Side-chain substitutions at a nanobody–glutaredoxin interface

The surface this nanobody covers on a gammaproteobacterial glutaredoxin is built from loops, the start of a helix and part of a strand, and it sets hydrophobic side chains beside acidic ones. All structures and binding changes described here come from computational assessment of predicted interfaces, not from measurement.

The target sequence is: MSQREETTAVFQVYSRAGCHLCEVLIEELLALARGRATVDVRDVDTRDDWRQEYGLRVPVVELEGRFLCQFELDRAAIAQALRGNAA

The starting nanobody, numbered sequentially along its chain, is: QVQLVESGGGLVQPGGSLRLSCAASGFTISSYVMTWVRQAPGKGPEWIAVISSSGMTDRTDSTKGRFTISRDNAKNTLYLQMTSLKPEDTALYYCAKHDSKSPEAEYRGPGTQVTVSS

Co-folded model of the target and the binder:
Amino acid sequence: MSQREETTAVFQVYSRAGCHLCEVLIEELLALARGRATVDVRDVDTRDDWRQEYGLRVPVVELEGRFLCQFELDRAAIAQALRGNAA
Amino acid sequence: QVQLVESGGGLVQPGGSLRLSCAASGFTISSYVMTWVRQAPGKGPEWIAVISSSGMTDRTDSTKGRFTISRDNAKNTLYLQMTSLKPEDTALYYCAKHDSKSPEAEYRGPGTQVTVSS
Repeated sequence: MSQREETTAVFQVYSRAGCHLCEVLIEELLALARGRATVDVRDVDTRDDWRQEYGLRVPVVELEGRFLCQFELDRAAIAQALRGNAA
Repeated sequence: QVQLVESGGGLVQPGGSLRLSCAASGFTISSYVMTWVRQAPGKGPEWIAVISSSGMTDRTDSTKGRFTISRDNAKNTLYLQMTSLKPEDTALYYCAKHDSKSPEAEYRGPGTQVTVSS
């Protein structure tokens, strides 16, 4: 049984301090998500499991655990995800 | 068949310079995100530098100002220019190919050894 949550969707962005590609991607994502979704930025170096999974390929964007894109923002994928969450 | 072959490593004194090369075949290097990663004995891999498909570059803070990633699209080759080398830079250096839309499609080369020692 699946429920579409009525709450605002939350993107996860796995990132690293000092990562310019990460900063660019996060800025673009925040602009697209404004008023429609929340962006949870996670520093992969603060947890061993995040560093192991994501540490060599930041930034990574997921929506509720589902992979959307990495390194460079896929604007079409984000727009589609926002429509699918009725945002 | 995707292949990545690194070269240019070796033994160098502290303060020295090396240019690593990563020759790619089976794909067009400029269509993908490419990274350099290093791994010292007994340690986990460390991301060093990235060049995006559009040519945007970045590098880790520990190599700030000393390492530069670049590519020559005509030769289908990725480079890492290293200067001011330190003993802490001793590691196996390898390049990796990434697909922005598919995390499963990562490929890496076997690497080239860099040893910084007096």

Of the binder's complementarity-determining regions (CDRs), CDR1 supplies Val33 and Thr35, CDR2 supplies Val50 and CDR3 supplies His98 to a cluster around target Phe71. CDR2 also meets target Glu72 and the helix bearing target His20 and Leu21, while CDR3 reaches target Phe67, Gln70 and Asp74. The binder's framework residues Val37, Pro45 and Trp47 cover target Leu56. Each mutant carries substitutions in the binder and is compared with the parent sequence, the best design up to that point.

Once Ser52 to Arg is introduced in CDR2, the predicted interaction persists essentially unaltered. Serine rests against target Glu72; arginine does too, while reaching target Leu21 and hydrogen bonding to the backbone of target Phe71. Binder Val50 and Met56 each lose some contact with the target helix, which may cancel the gain. Ser52 is retained.

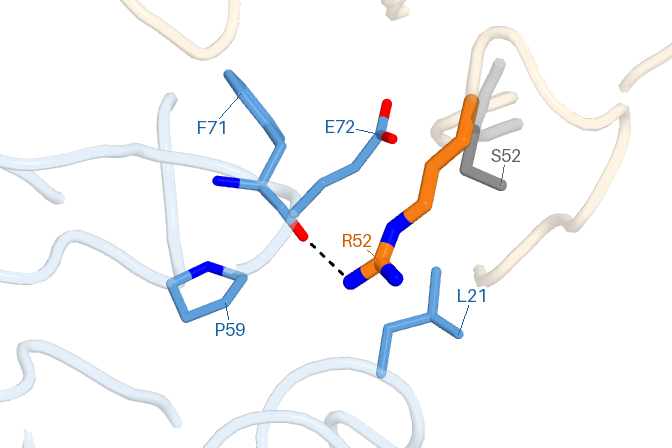
Ser52 to Arg, with the old side chain gray, the new one orange, and target Leu21, Phe71 and Glu72 blue. The close-ups each come from a single predicted structure, whose polar contacts are dashed; only those that persist from model to model count as bonds in the text.

Next to the parent sequence, the CDR3 mutant combining Lys101 to Phe with Pro103 to Trp is predicted to bind far worse. In the parent, Lys101 forms a salt bridge with target Asp74 and Pro103 lies against target Phe67. Phenylalanine cannot supply that charge, but the mutant cannot be placed reliably on the target, and neither substitution can be singled out.

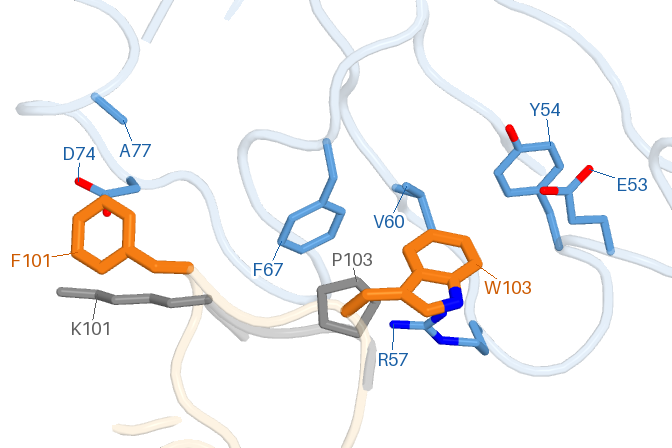
Lys101 to Phe and Pro103 to Trp, with target Arg57, Phe67 and Asp74.

Modelled affinity after Asp58 to Ser, in CDR2, stands above that of the parent sequence. Aspartate touches target Cys19 and His20 and hydrogen bonds to the backbone of target His20 and Leu21. Serine keeps the backbone bonds with a smaller, neutral group, which plausibly costs less to strip of water at the start of the helix. Ser58 is carried forward.

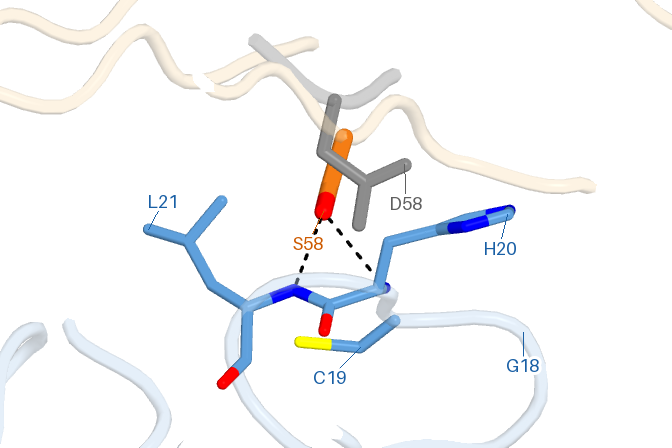
Asp58 to Ser, with target Cys19, His20 and Leu21.

Val50 to Ile, in CDR2, makes computed binding much weaker. Both side chains contact target Leu21 and Phe71, but with isoleucine, binder Thr35 leaves Phe71 and binder Ser100 loses a hydrogen bond that it makes to target Glu72 in this parent. The extra carbon may overfill a snug space and displace its neighbours, and valine stays.

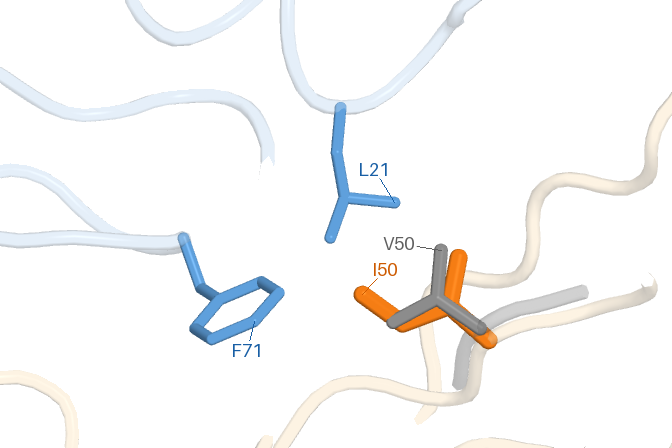
Val50 to Ile, with target Leu21 and Phe71.

Once Val33 to Leu in CDR1 and Ser100 to Gly in CDR3 are introduced together, the predicted interaction weakens sharply. The parent's Val33 lies against target Phe71 and Glu72, and its Ser100 hydrogen bonds to target Gln70 and Glu72. No dependable structure emerges for the mutant complex, so the added bulk, the missing hydroxyl or both could be responsible.

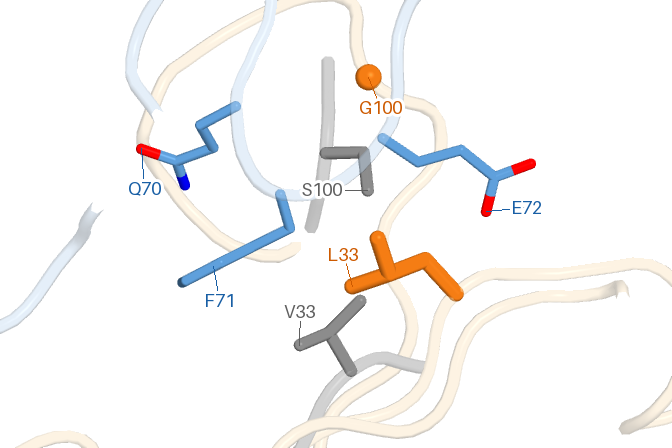
Val33 to Leu and Ser100 to Gly, with target Gln70, Phe71 and Glu72.

Next to the parent sequence, the mutant with Ser100 to Gly alone is expected to bind far worse. Glycine preserves the backbone-to-backbone hydrogen bond with target Gln70 but loses the side-chain bonds to that residue's backbone and to target Glu72. Binder Asp99 also lets go of Gln70, and new backbone bonds elsewhere apparently fail to compensate. The serine probably both anchors and steadies CDR3.

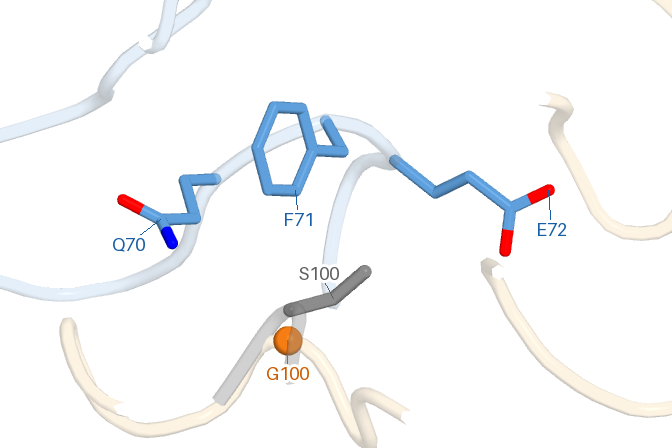
Ser100 to Gly, with target Gln70, Phe71 and Glu72.

Predicted affinity after Pro103 to Tyr, in CDR3, stands far below that of the parent sequence. Tyrosine keeps proline's contact with target Phe67, reaches target Arg57 and bonds through its backbone to target Gln70. However, binder Thr35 parts from target Phe71, and binder Ser100 from target Glu72. Proline's rigid ring may hold a loop shape worth more than the added contacts.

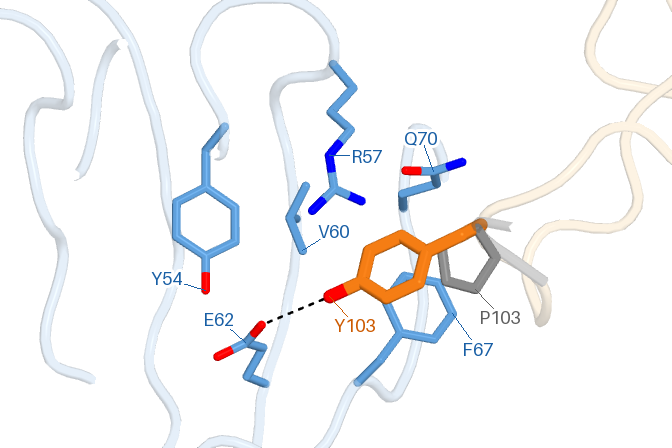
Pro103 to Tyr, with target Arg57, Phe67 and Gln70.

Pairing Ser52 to Asn with Ser58 to Met, both in CDR2, makes modelled binding much weaker. Asn52 touches target Glu72 as serine did. Met58 exchanges the hydrogen bonds to the helix backbone for packing against target Cys19 and Leu21, and binder Ser100 loses its side-chain bonds. That exchange is a plausible cause, although the pair does not isolate it.

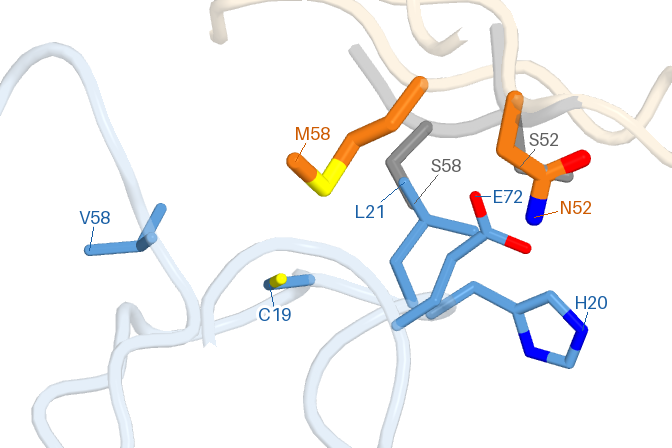
Ser52 to Asn and Ser58 to Met, with target Cys19, His20, Leu21 and Glu72.

Once Ser52 to Tyr is introduced, the computed interaction weakens greatly. The ring extends beyond target Glu72 to target Leu21 and Phe71, while binder Val50 loses both of these partners and binder Thr35 loses Phe71. Since the long but flexible arginine is tolerated here, the likely problem is rigid bulk that displaces existing packing.

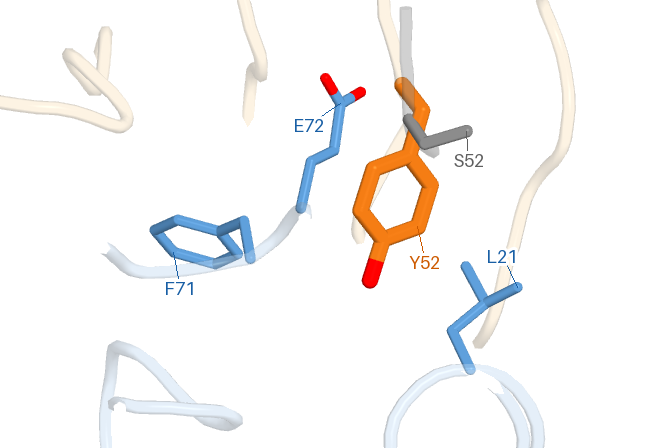
Ser52 to Tyr, with target Leu21, Phe71 and Glu72.

Next to the parent sequence, the CDR2 mutant combining Ser53 to Lys with Ser54 to Asn is predicted to bind better. Where Ser53 offered target Glu72 a hydrogen bond, Lys53 lies along it, forms a salt bridge and bonds to it through the backbone, although binder Ser100 loses its own bond to that glutamate. Binder residue 54 only grazes Glu72 in either form. Charge pairing is an attractive explanation, but the gain belongs to the two substitutions jointly, and both are carried forward.

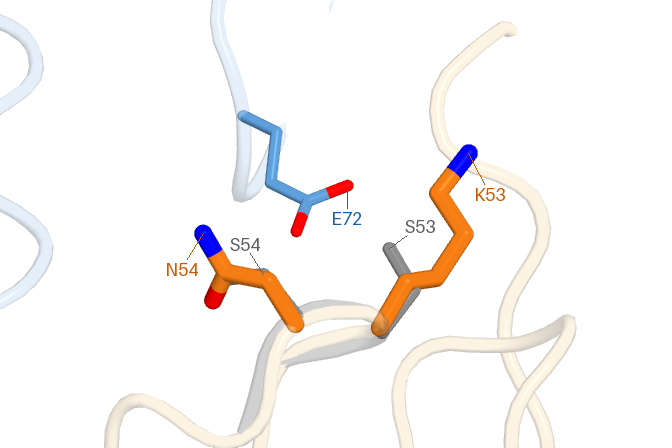
Ser53 to Lys and Ser54 to Asn, with target Glu72.

Computed affinity after Val33 to His, in CDR1, stands above that of the parent sequence. Histidine contacts target Phe71 and Glu72 just as valine does, and its polar aromatic ring may better suit a site between a phenyl group and a carboxylate. Around Glu72, binder Ser100 regains its hydrogen bond, while binder Ser52 loses its packing and Lys53 its backbone bond. His33 joins the parent sequence.

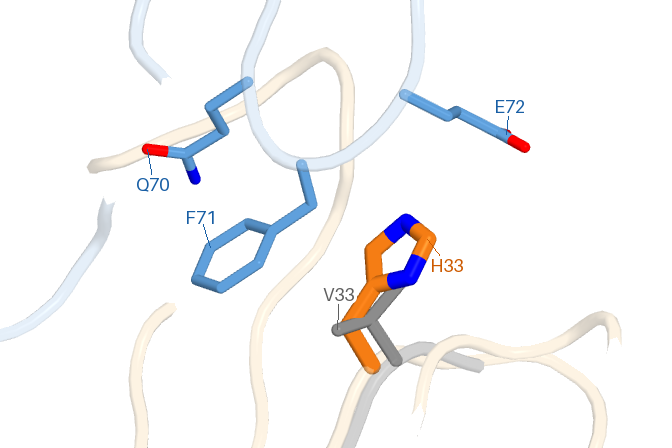
Val33 to His, with target Gln70, Phe71 and Glu72.

Lys53 to Ile, in CDR2, makes no appreciable difference to predicted binding. The salt bridge with target Glu72 disappears, and isoleucine scarcely reaches that residue. The bridge therefore seems dispensable, at least with His33 present, which cautions against attributing the earlier gain to charge alone. The parent keeps Lys53.

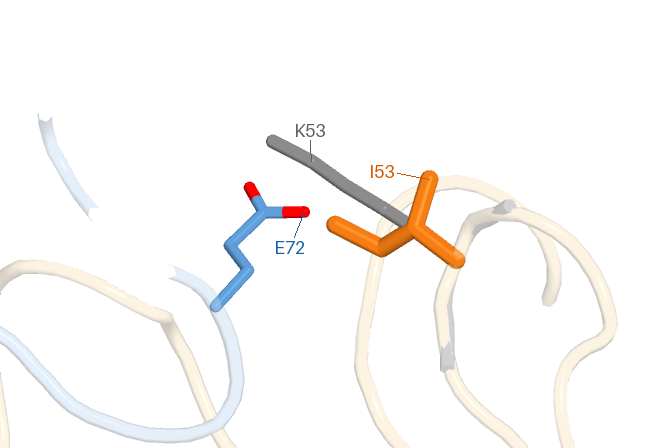
Lys53 to Ile, with target Glu72.

Once Pro103 to Ala is introduced, the modelled interaction weakens. Both residues sit against target Phe67, so the contacts do not account for the loss. Because a small and a large replacement both fare worse, proline's restraint on the CDR3 backbone is a reasonable explanation.

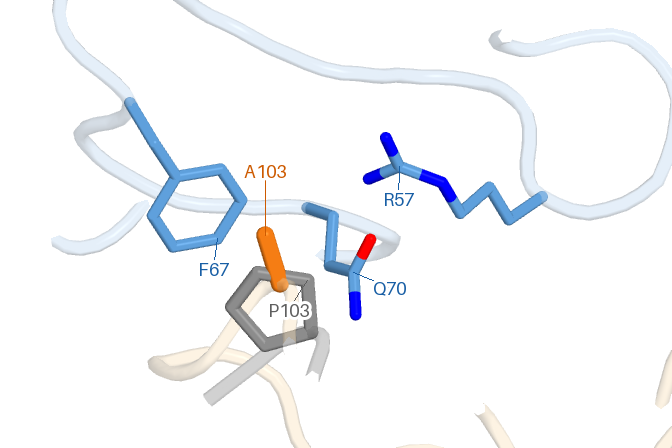
Pro103 to Ala, with target Arg57, Phe67 and Gln70.

Next to the parent sequence, the mutant with His33 to Asn in CDR1 and Ser58 to Arg in CDR2 is expected to bind far worse. It gives up the ring beside target Phe71 and Glu72, along with the hydroxyl bonded to the backbone of target His20 and Leu21. Arginine may be too large for that site, but the mutant's position on the target is uncertain and the two effects cannot be separated.

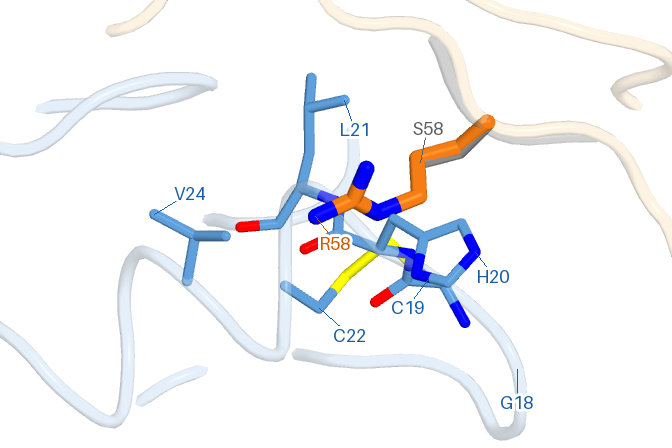
Ser58 to Arg, with the mutant laid onto the earlier design's pose beside target Cys19, His20 and Leu21.

Predicted affinity after Lys101 to Ala, in CDR3, stands far below that of the parent sequence. The salt bridge with target Asp74 is lost, and alanine merely brushes target Phe67. With no other contact changing, this charge pair appears to matter much more than the one made by binder Lys53.

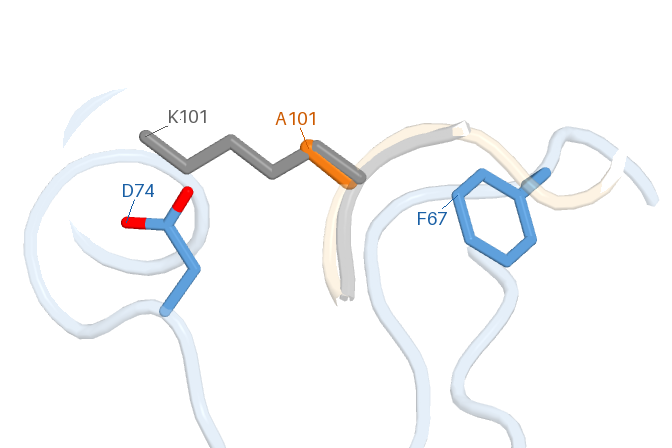
Lys101 to Ala, with target Phe67 and Asp74.

Ser58 to Phe makes computed binding much weaker. The ring lies over target Gly18 and Cys19 but cannot reproduce serine's hydrogen bonds to the backbone of target His20 and Leu21. Binder Trp47 also loses contact with target Arg16, and binder Ser100 its bond to target Glu72. As the mutants containing methionine and arginine also suggest, this position seems to need a short polar side chain.

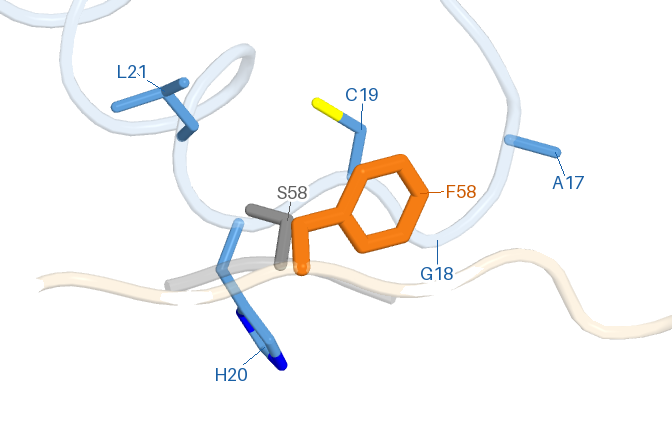
Ser58 to Phe, with target Gly18, Cys19, His20 and Leu21.

Once Thr35 to Met is introduced in CDR1, the predicted interaction weakens severely. Methionine still contacts target Phe71, while binder Ser58 gains packing with target Leu21 and binder Ser100 loses its bond to target Glu72. That bond is also absent from the improved Lys53 and Asn54 mutant, so its loss is an incomplete explanation. The longer side chain may crowd the cluster around Phe71, and threonine stays.

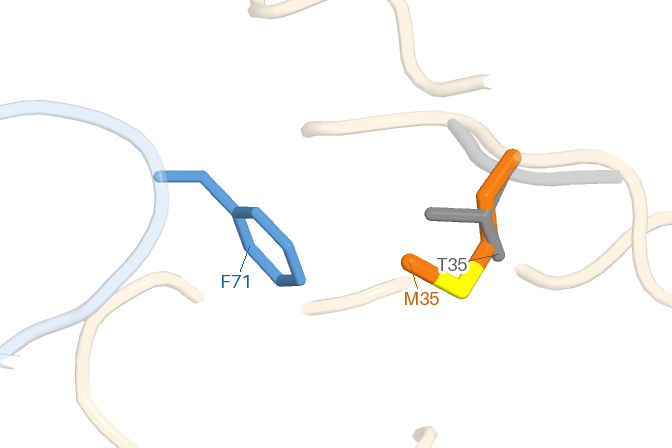
Thr35 to Met beside target Phe71, with the old binder laid onto the new pose.

The best design overall carries Val33 to His, Ser53 to Lys, Ser54 to Asn and Asp58 to Ser. It is predicted to bind far better than the starting nanobody, and its interface is modelled with confidence.

Its sequence is: QVQLVESGGGLVQPGGSLRLSCAASGFTISSYHMTWVRQAPGKGPEWIAVISKNGMTSRTDSTKGRFTISRDNAKNTLYLQMTSLKPEDTALYYCAKHDSKSPEAEYRGPGTQVTVSS

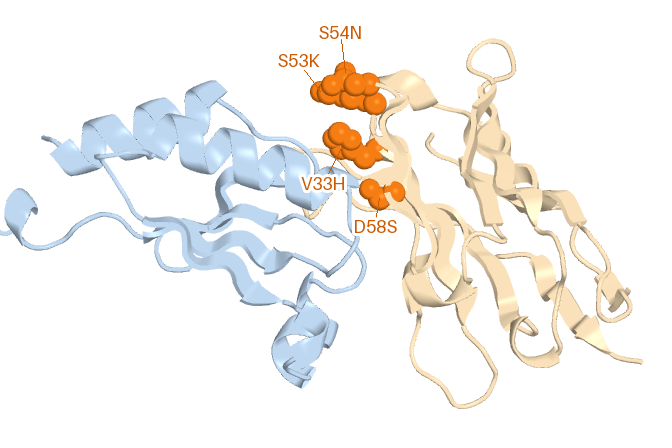
The final complex, with the target pale blue, the binder pale orange and side chains that differ from the start as orange spheres.

The predictions favor a binder that fits closely around target Phe71, with compact side chains at Thr35 and Val50 and a polar ring at His33. At the start of the target helix they favor a small, neutral hydrogen-bonding residue, Ser58. In CDR3 they favor the hydroxyl of Ser100 facing target Gln70 and Glu72, the positive charge of Lys101 facing target Asp74, and the rigidity of Pro103 beside target Phe67. Binder His98 and the framework patch over target Leu56 also line the interface, though no mutant tests them.

There is more latitude at binder position 53, which accepts lysine or isoleucine, and at position 52, which accepts serine or arginine but not tyrosine. The predictions argue against enlarging binder residues 35 and 50, placing a bulky group at 58, or replacing the serine, lysine and proline at 100, 101 and 103. On this surface, a larger side chain that gains contacts of its own often does so at its neighbours' expense.